Biochemist: The target is a co-chaperone DjlA N-terminal domain-containing protein from Rhodocyclales, possibly just one domain of it: MYLNMLKQEEKSAFYSLAHALAVSHEGISEAEHNVLNSTLQEMGISKPAQLLDVKEACTVFVSNASKRIALLELLLIALVDDDFADDEETMVSKIVDYFGFDTSNIDRAASWAESILAGHRSGLRFIQG

The starting design is a 72-residue minibinder: DDDEDEEVDELLDLLIYLFWAIKKVMKEIKEVKEDEDMDDPEKEEELEELYDELMELLRMFRIIVREFVRFN

Backbone model:
Amino acid sequence: MYLNMLKQEEKSAFYSLAHALAVSHEGISEAEHNVLNSTLQEMGISKPAQLLDVKEACTVFVSNASKRIALLELLLIALVDDDFADDEETMVSKIVDYFGFDTSNIDRAASWAESILAGHRSGLRFIQG
Amino acid sequence: DDDEDEEVDELLDLLIYLFWAIKKVMKEIKEVKEDEDMDDPEKEEELEELYDELMELLRMFRIIVREFVRFN
Repeated sequence: MYLNMLKQEEKSAFYSLAHALAVSHEGISEAEHNVLNSTLQEMGISKPAQLLDVKEACTVFVSNASKRIALLELLLIALVDDDFADDEETMVSKIVDYFGFDTSNIDRAASWAESILAGHRSGLRFIQG
Repeated sequence: DDDEDEEVDELLDLLIYLFWAIKKVMKEIKEVKEDEDMDDPEKEEELEELYDELMELLRMFRIIVREFVRFN
């Protein structure tokens, strides 16, 4: 976990993003609540009194390094819940856009990864180079 | 340093793709579990295949996270 590498102002904004991902029409699960509390402990902050909306929270992150850390950690949080919320996919897509990441290369990365998954054993070879 | 930035961006693109692929498989798992027209043996067979795919995607995701960490 790399949340302690965020700047002080980015930590509260990150919690707003994490909270937005965890919320569904059914509320926040116990597992998601525990993960959100763990992020506060890792960042060394108290729960913010007010949450930023997603667009506002994303504007707090200026450097690409901070944006990459935030996105990685948000993906990890979103994978904790085995519920298949379409809102999470939409939210992640919005965050990618608000951070200004170029998604044109994702289609090439996807094609490459699908070719490897067809073999079921090729993922390790990609990492090894 | 330029080589590291490009490799980190490629790893991030792959993490984003893997995230979407994992969520798609999770959605398919939920749909099979909730299918009232599918009998229990069909569900078990389909779920086994989907969980195998999910485990492979999660393994790849963790490996790529480890490589991403190496550059930070």

Where does it sit?

Structural biologist: Its two helices lie across a mostly helical site. The target offers a hydrophobic patch around L71, L72, L75 and L79, with R68 at one end, D82, D86 and E88 at the other, and a helix carrying I106 and W112 alongside. All structures and binding outcomes here are computed predictions, never measurements.

Biochemist: What does the first step, K27Q in the binder's first helix, do?

Structural biologist: Predicted binding is unchanged. The lysine's salt bridge to target D86 gives way to a glutamine resting against F84, so that ion pair seems dispensable. The start remains the running best.

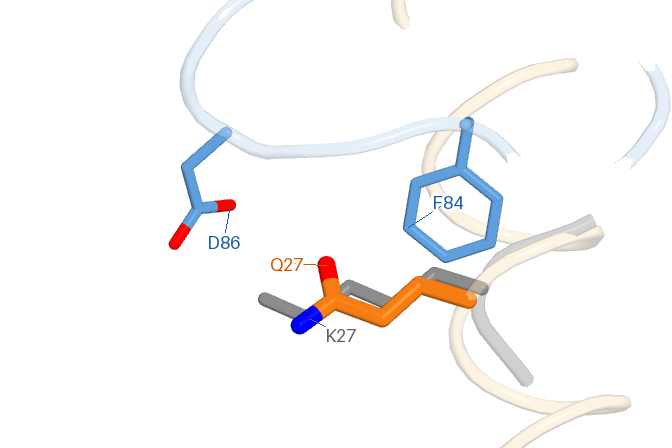
K27Q near target F84 and D86, with the old side chain gray, the new one orange and target residues blue. In every panel, a dashed line is a polar contact in that particular model; some don't hold up in repeat predictions, and the text doesn't count them.

Biochemist: And Y17M, in the same helix?

Structural biologist: It is predicted to be neutral and is not kept. Tyrosine lies against target I106, A110 and A113 and hydrogen-bonds to E114, while methionine only grazes I106. A new contact between binder L11 and target W112 may compensate.

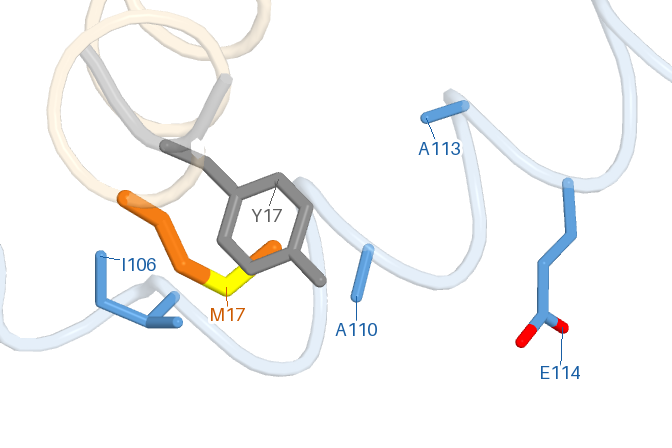
Y17M with target I106, A110, A113 and E114.

Biochemist: What about I63V with F68L, in the second helix?

Structural biologist: That design is expected to be a weaker binder. Isoleucine had touched target I127, and phenylalanine R68 and L72. With both side chains smaller, the binder has no reliable placement, and neither mutation can be blamed alone.

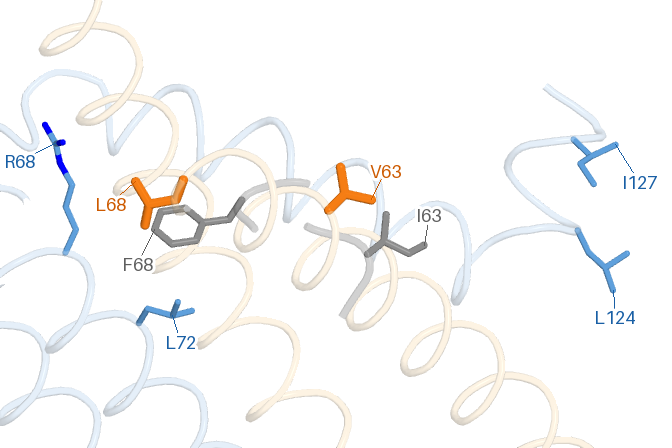
F68L and I63V with target R68, L72, L124 and I127.

Biochemist: L15Y and V25A, in the first helix?

Structural biologist: Predicted binding is reduced, and the placement is again uncertain. Leucine had brushed target L72 and L75, while valine had no lasting contact. Tyrosine might crowd that patch, or alanine might loosen the binder's own fold.

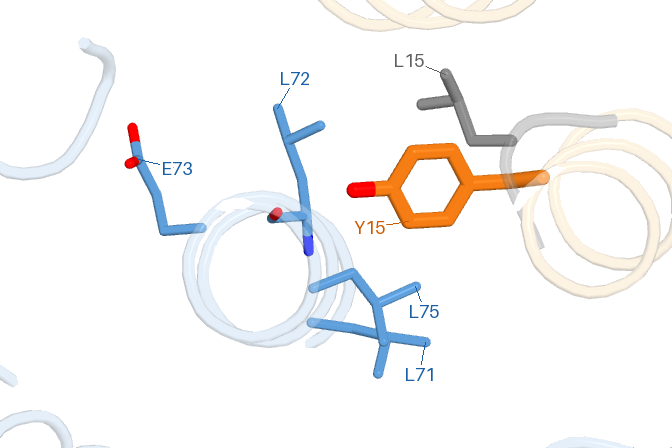
L15Y with target L71, L72, E73 and L75.

Biochemist: What comes of D5E with L12M, early in that helix?

Structural biologist: Predicted binding is improved, making this the running best. Aspartate hardly reached target R68, but the longer glutamate forms a salt bridge with it. Methionine keeps leucine's contacts with R68 and L71, though not F101, and binder N72 gains a hydrogen bond to R68. The benefit belongs to the pair.

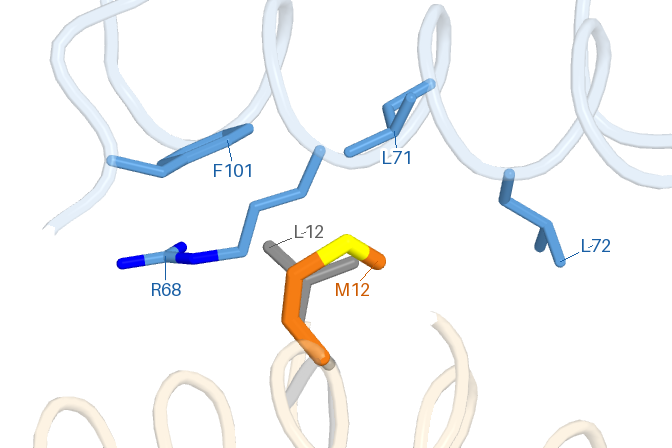
L12M with target R68, L71, L72 and F101.

Biochemist: And V8I, between those two?

Structural biologist: It is predicted to be deleterious. Both side chains lean on target R68, but binder N72 loses its hydrogen bond to that arginine. The extra bulk may disturb a crowded spot.

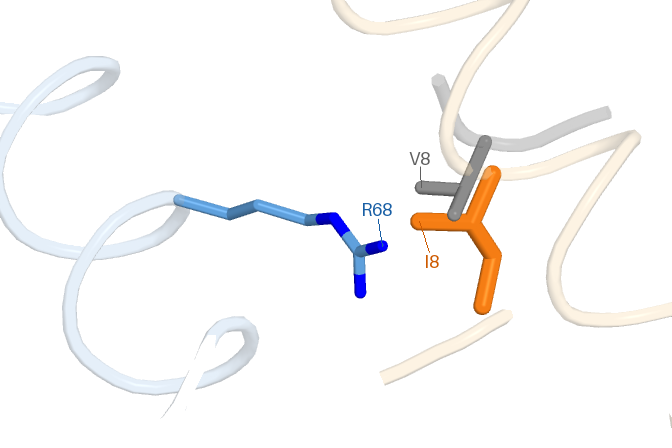
V8I with target R68.

Biochemist: E10K with K30R, also in the first helix?

Structural biologist: Predicted binding is about the same, so neither carries forward. Position 10 loses its salt bridge to target R108. Arginine at 30 keeps lysine's contact with F84 and adds a hydrogen bond to its backbone. The effects could cancel, or both could be small.

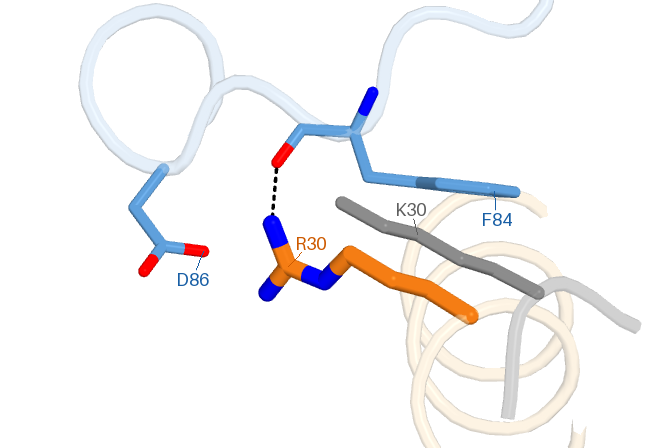
K30R with target F84 and D86.

Biochemist: How about E49S with F68L, in the second helix?

Structural biologist: The design is predicted to bind more weakly. Position 49 has no stable target contact either way. Leucine at 68 loses the ring's hold on target R68 and L72, and binder N72's hydrogen bond goes too. Both designs carrying F68L suffer, which points to that mutation without isolating it.

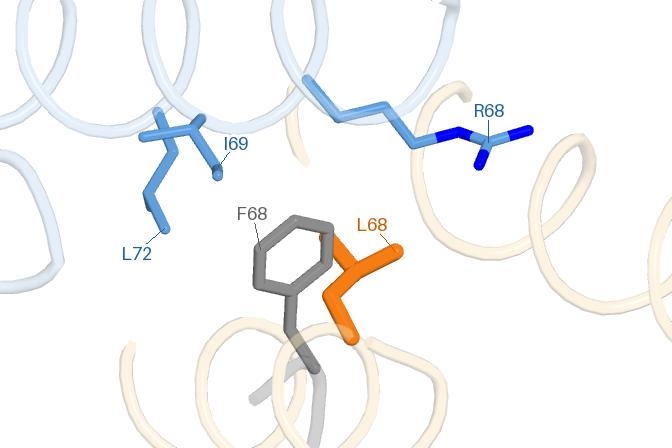
F68L with target R68, I69 and L72.

Biochemist: M26R in the first helix, with M60L in the second?

Structural biologist: Together they are predicted to be beneficial and give the new running best. Methionine 26 lay against target F84, whereas arginine forms a salt bridge with D82 and hydrogen-bonds to the backbone of L79 and D81, a good chemical match for an acidic loop. Leucine 60 retains target I116 and L117 and adds A113. Either mutation could contribute.

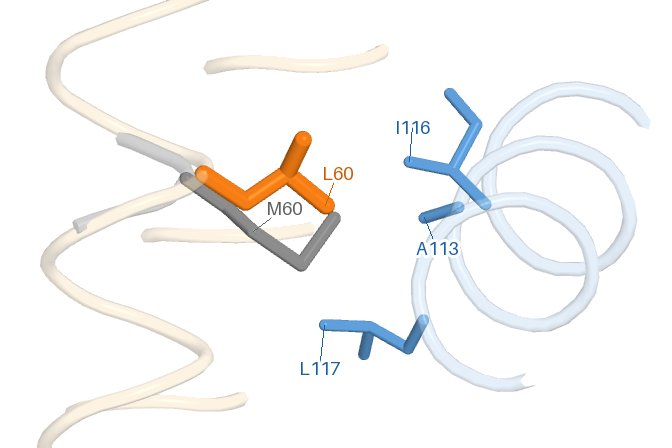
M60L with target A113, I116 and L117.

Biochemist: What happens with E5D and E56R, one in each helix?

Structural biologist: Predicted binding is unchanged, and the running best stands. Aspartate gives up the salt bridge to target R68, while position 56 only skims L117 before and after. That casts doubt on the bridge as the source of the earlier gain.

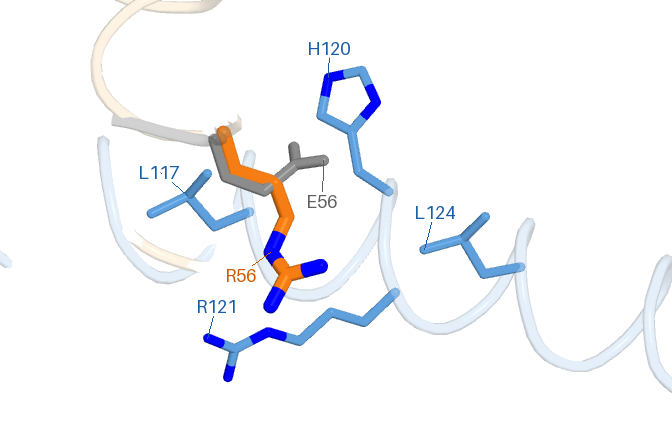
E56R with target L117, H120, R121 and L124.

Biochemist: W20V with V65A, again one per helix?

Structural biologist: The pair is predicted to be neutral and is left behind. Valine loses tryptophan's contacts with target E89 and V92, and alanine scarcely reaches L72, which V65 sat against. Binder F19 picks up target E89, and binder F61 picks up L72 and L75, perhaps offsetting the losses.

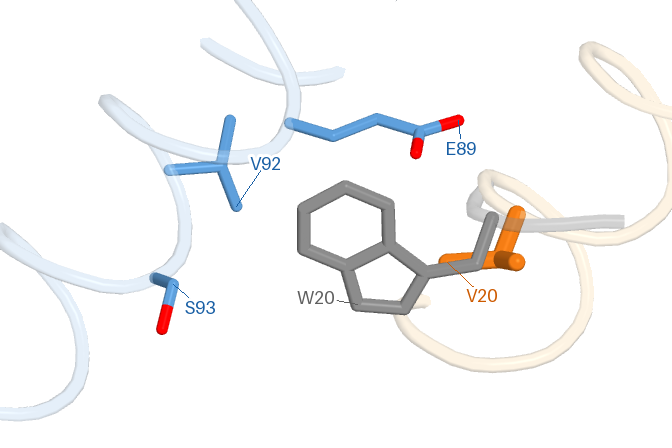
W20V with target E89, V92 and S93.

Biochemist: And E10F, in the first helix?

Structural biologist: This is expected to be a stronger binder and becomes the running best. The salt bridge to target R108 is replaced by a ring nestled against R108, A109 and W112, and binder I64 now meets W112 too. Since lysine here brought no gain alongside K30R, covering nonpolar surface probably matters more than shedding the negative charge.

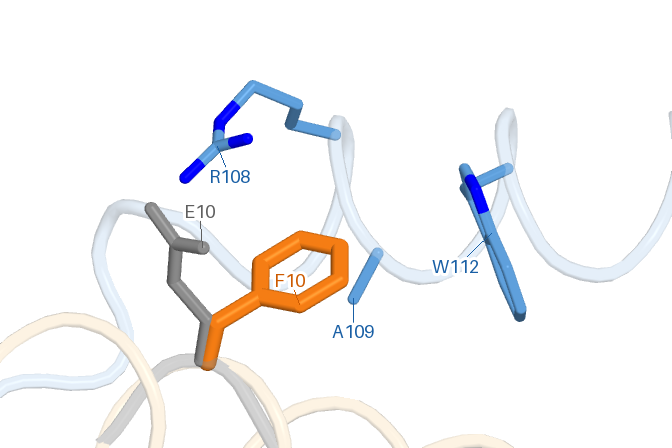
E10F with target R108, A109 and W112.

Biochemist: K23E in the first helix, with I64L in the second?

Structural biologist: Predicted binding is reduced. Lysine made a salt bridge with target E88 and a hydrogen bond to the A78 backbone. Glutamate loses both and brings a like charge close to E88. Leucine 64 also loses target W112, and binder R26 its bridge to D82. Repulsion is plausible, but may not be the only cause.

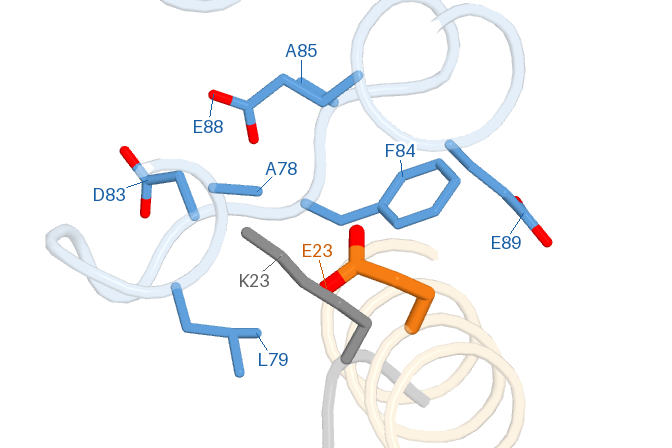
K23E with target A78, L79, D83, F84, A85, E88 and E89.

Biochemist: What does F68W do in the second helix?

Structural biologist: It is predicted to bind much more weakly. Tryptophan touches target R68 and L72 just as phenylalanine does, so the contacts don't explain the drop. Taken with the leucine designs, it suggests a space suited to phenylalanine's size and shape.

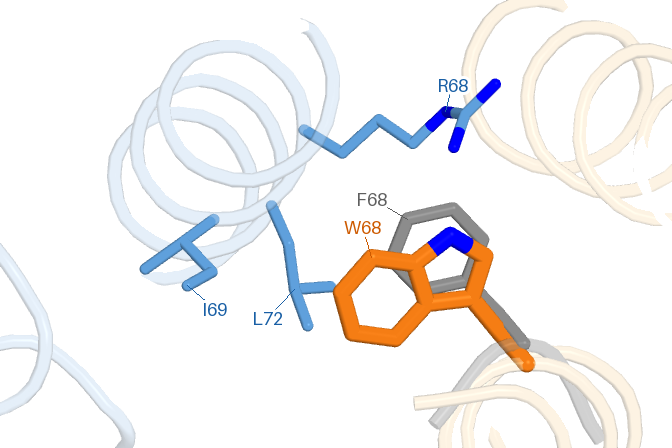
F68W with target R68, I69 and L72.

Biochemist: And F68W combined with D13K, in the first helix?

Structural biologist: Predicted binding is again sharply reduced. Aspartate rested against target I106, while lysine only brushes D102, N105, I106 and A109. Tryptophan still meets R68 and L72. Because F68W is so costly alone, this says little about D13K, except that it offers no rescue.

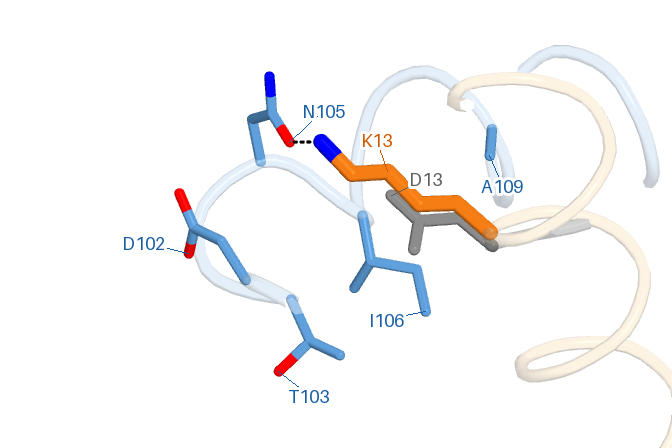
D13K with target D102, T103, N105, I106 and A109.

Biochemist: What about V8A, in the first helix?

Structural biologist: The design is predicted to bind more tightly and takes over as the running best. Alanine still touches target R68, binder N72 gains a hydrogen bond to the target's A65 backbone, and binder K27 pairs with D86. With isoleucine worse and alanine better than valine, less bulk probably lets the binder settle closer.

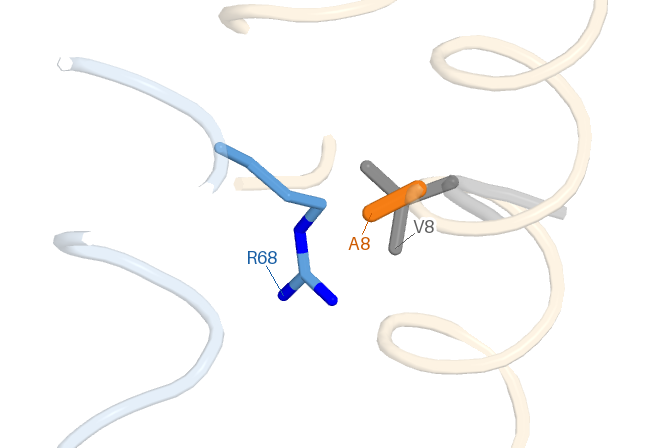
V8A with target R68.

Biochemist: And N72Q, at the binder's C-terminal tail?

Structural biologist: That is predicted to be deleterious. Asparagine hydrogen-bonds to target R68 and the A65 backbone, and fits against A65 and I69. Glutamine makes only glancing contacts there, so one extra methylene seems to misplace the amide.

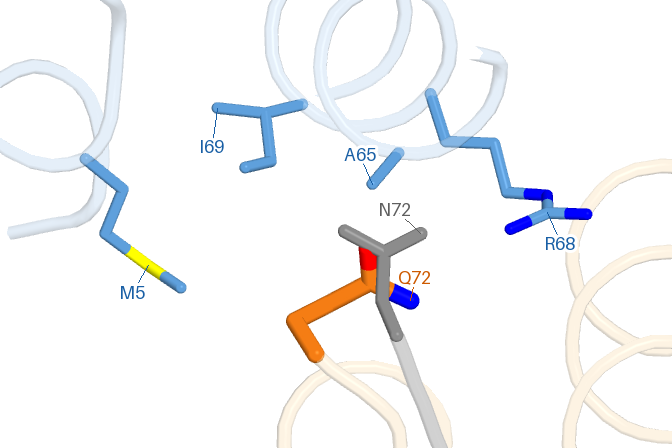
N72Q with target M5, A65, R68 and I69.

Biochemist: Which design comes out best overall?

Structural biologist: The one carrying D5E, V8A, E10F, L12M, M26R and M60L. It has a confidently modelled interface and is predicted to bind far more tightly than the start: DDDEEEEADFLMDLLIYLFWAIKKVRKEIKEVKEDEDMDDPEKEEELEELYDELMELLRLFRIIVREFVRFN

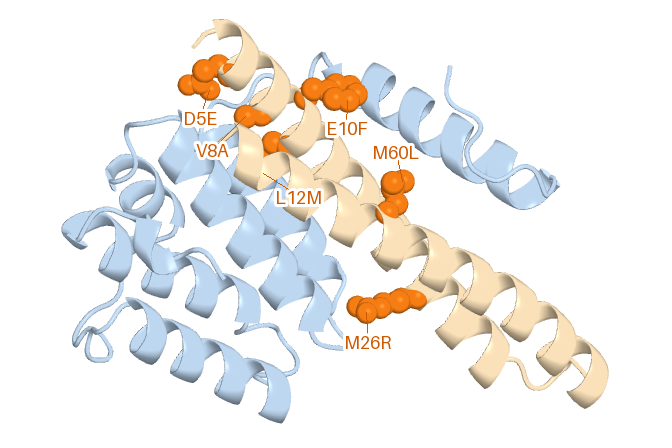
The final complex, with the target pale blue, the binder pale orange and side chains that differ from the start as orange spheres.

Biochemist: So what does this target want from a binder?

Structural biologist: The predictions favor a close fit around target R68, with a small residue at binder position 8, phenylalanine at 68 and asparagine at 72. They also favor an aromatic ring at 10 against target W112. Binder M12, I16, F19, I22 and F61 cover the hydrophobic patch, though their individual worth is untested.

At the acidic end, the predictions favor positive side chains at binder 23 and 26, on evidence from paired mutations. Positions 5, 17, 20, 27 and 65 look more forgiving. They argue against extra bulk at 8, tryptophan at 68 and a longer amide at 72, and less conclusively against leucine at 68, tyrosine at 15 and a negative charge facing target E88.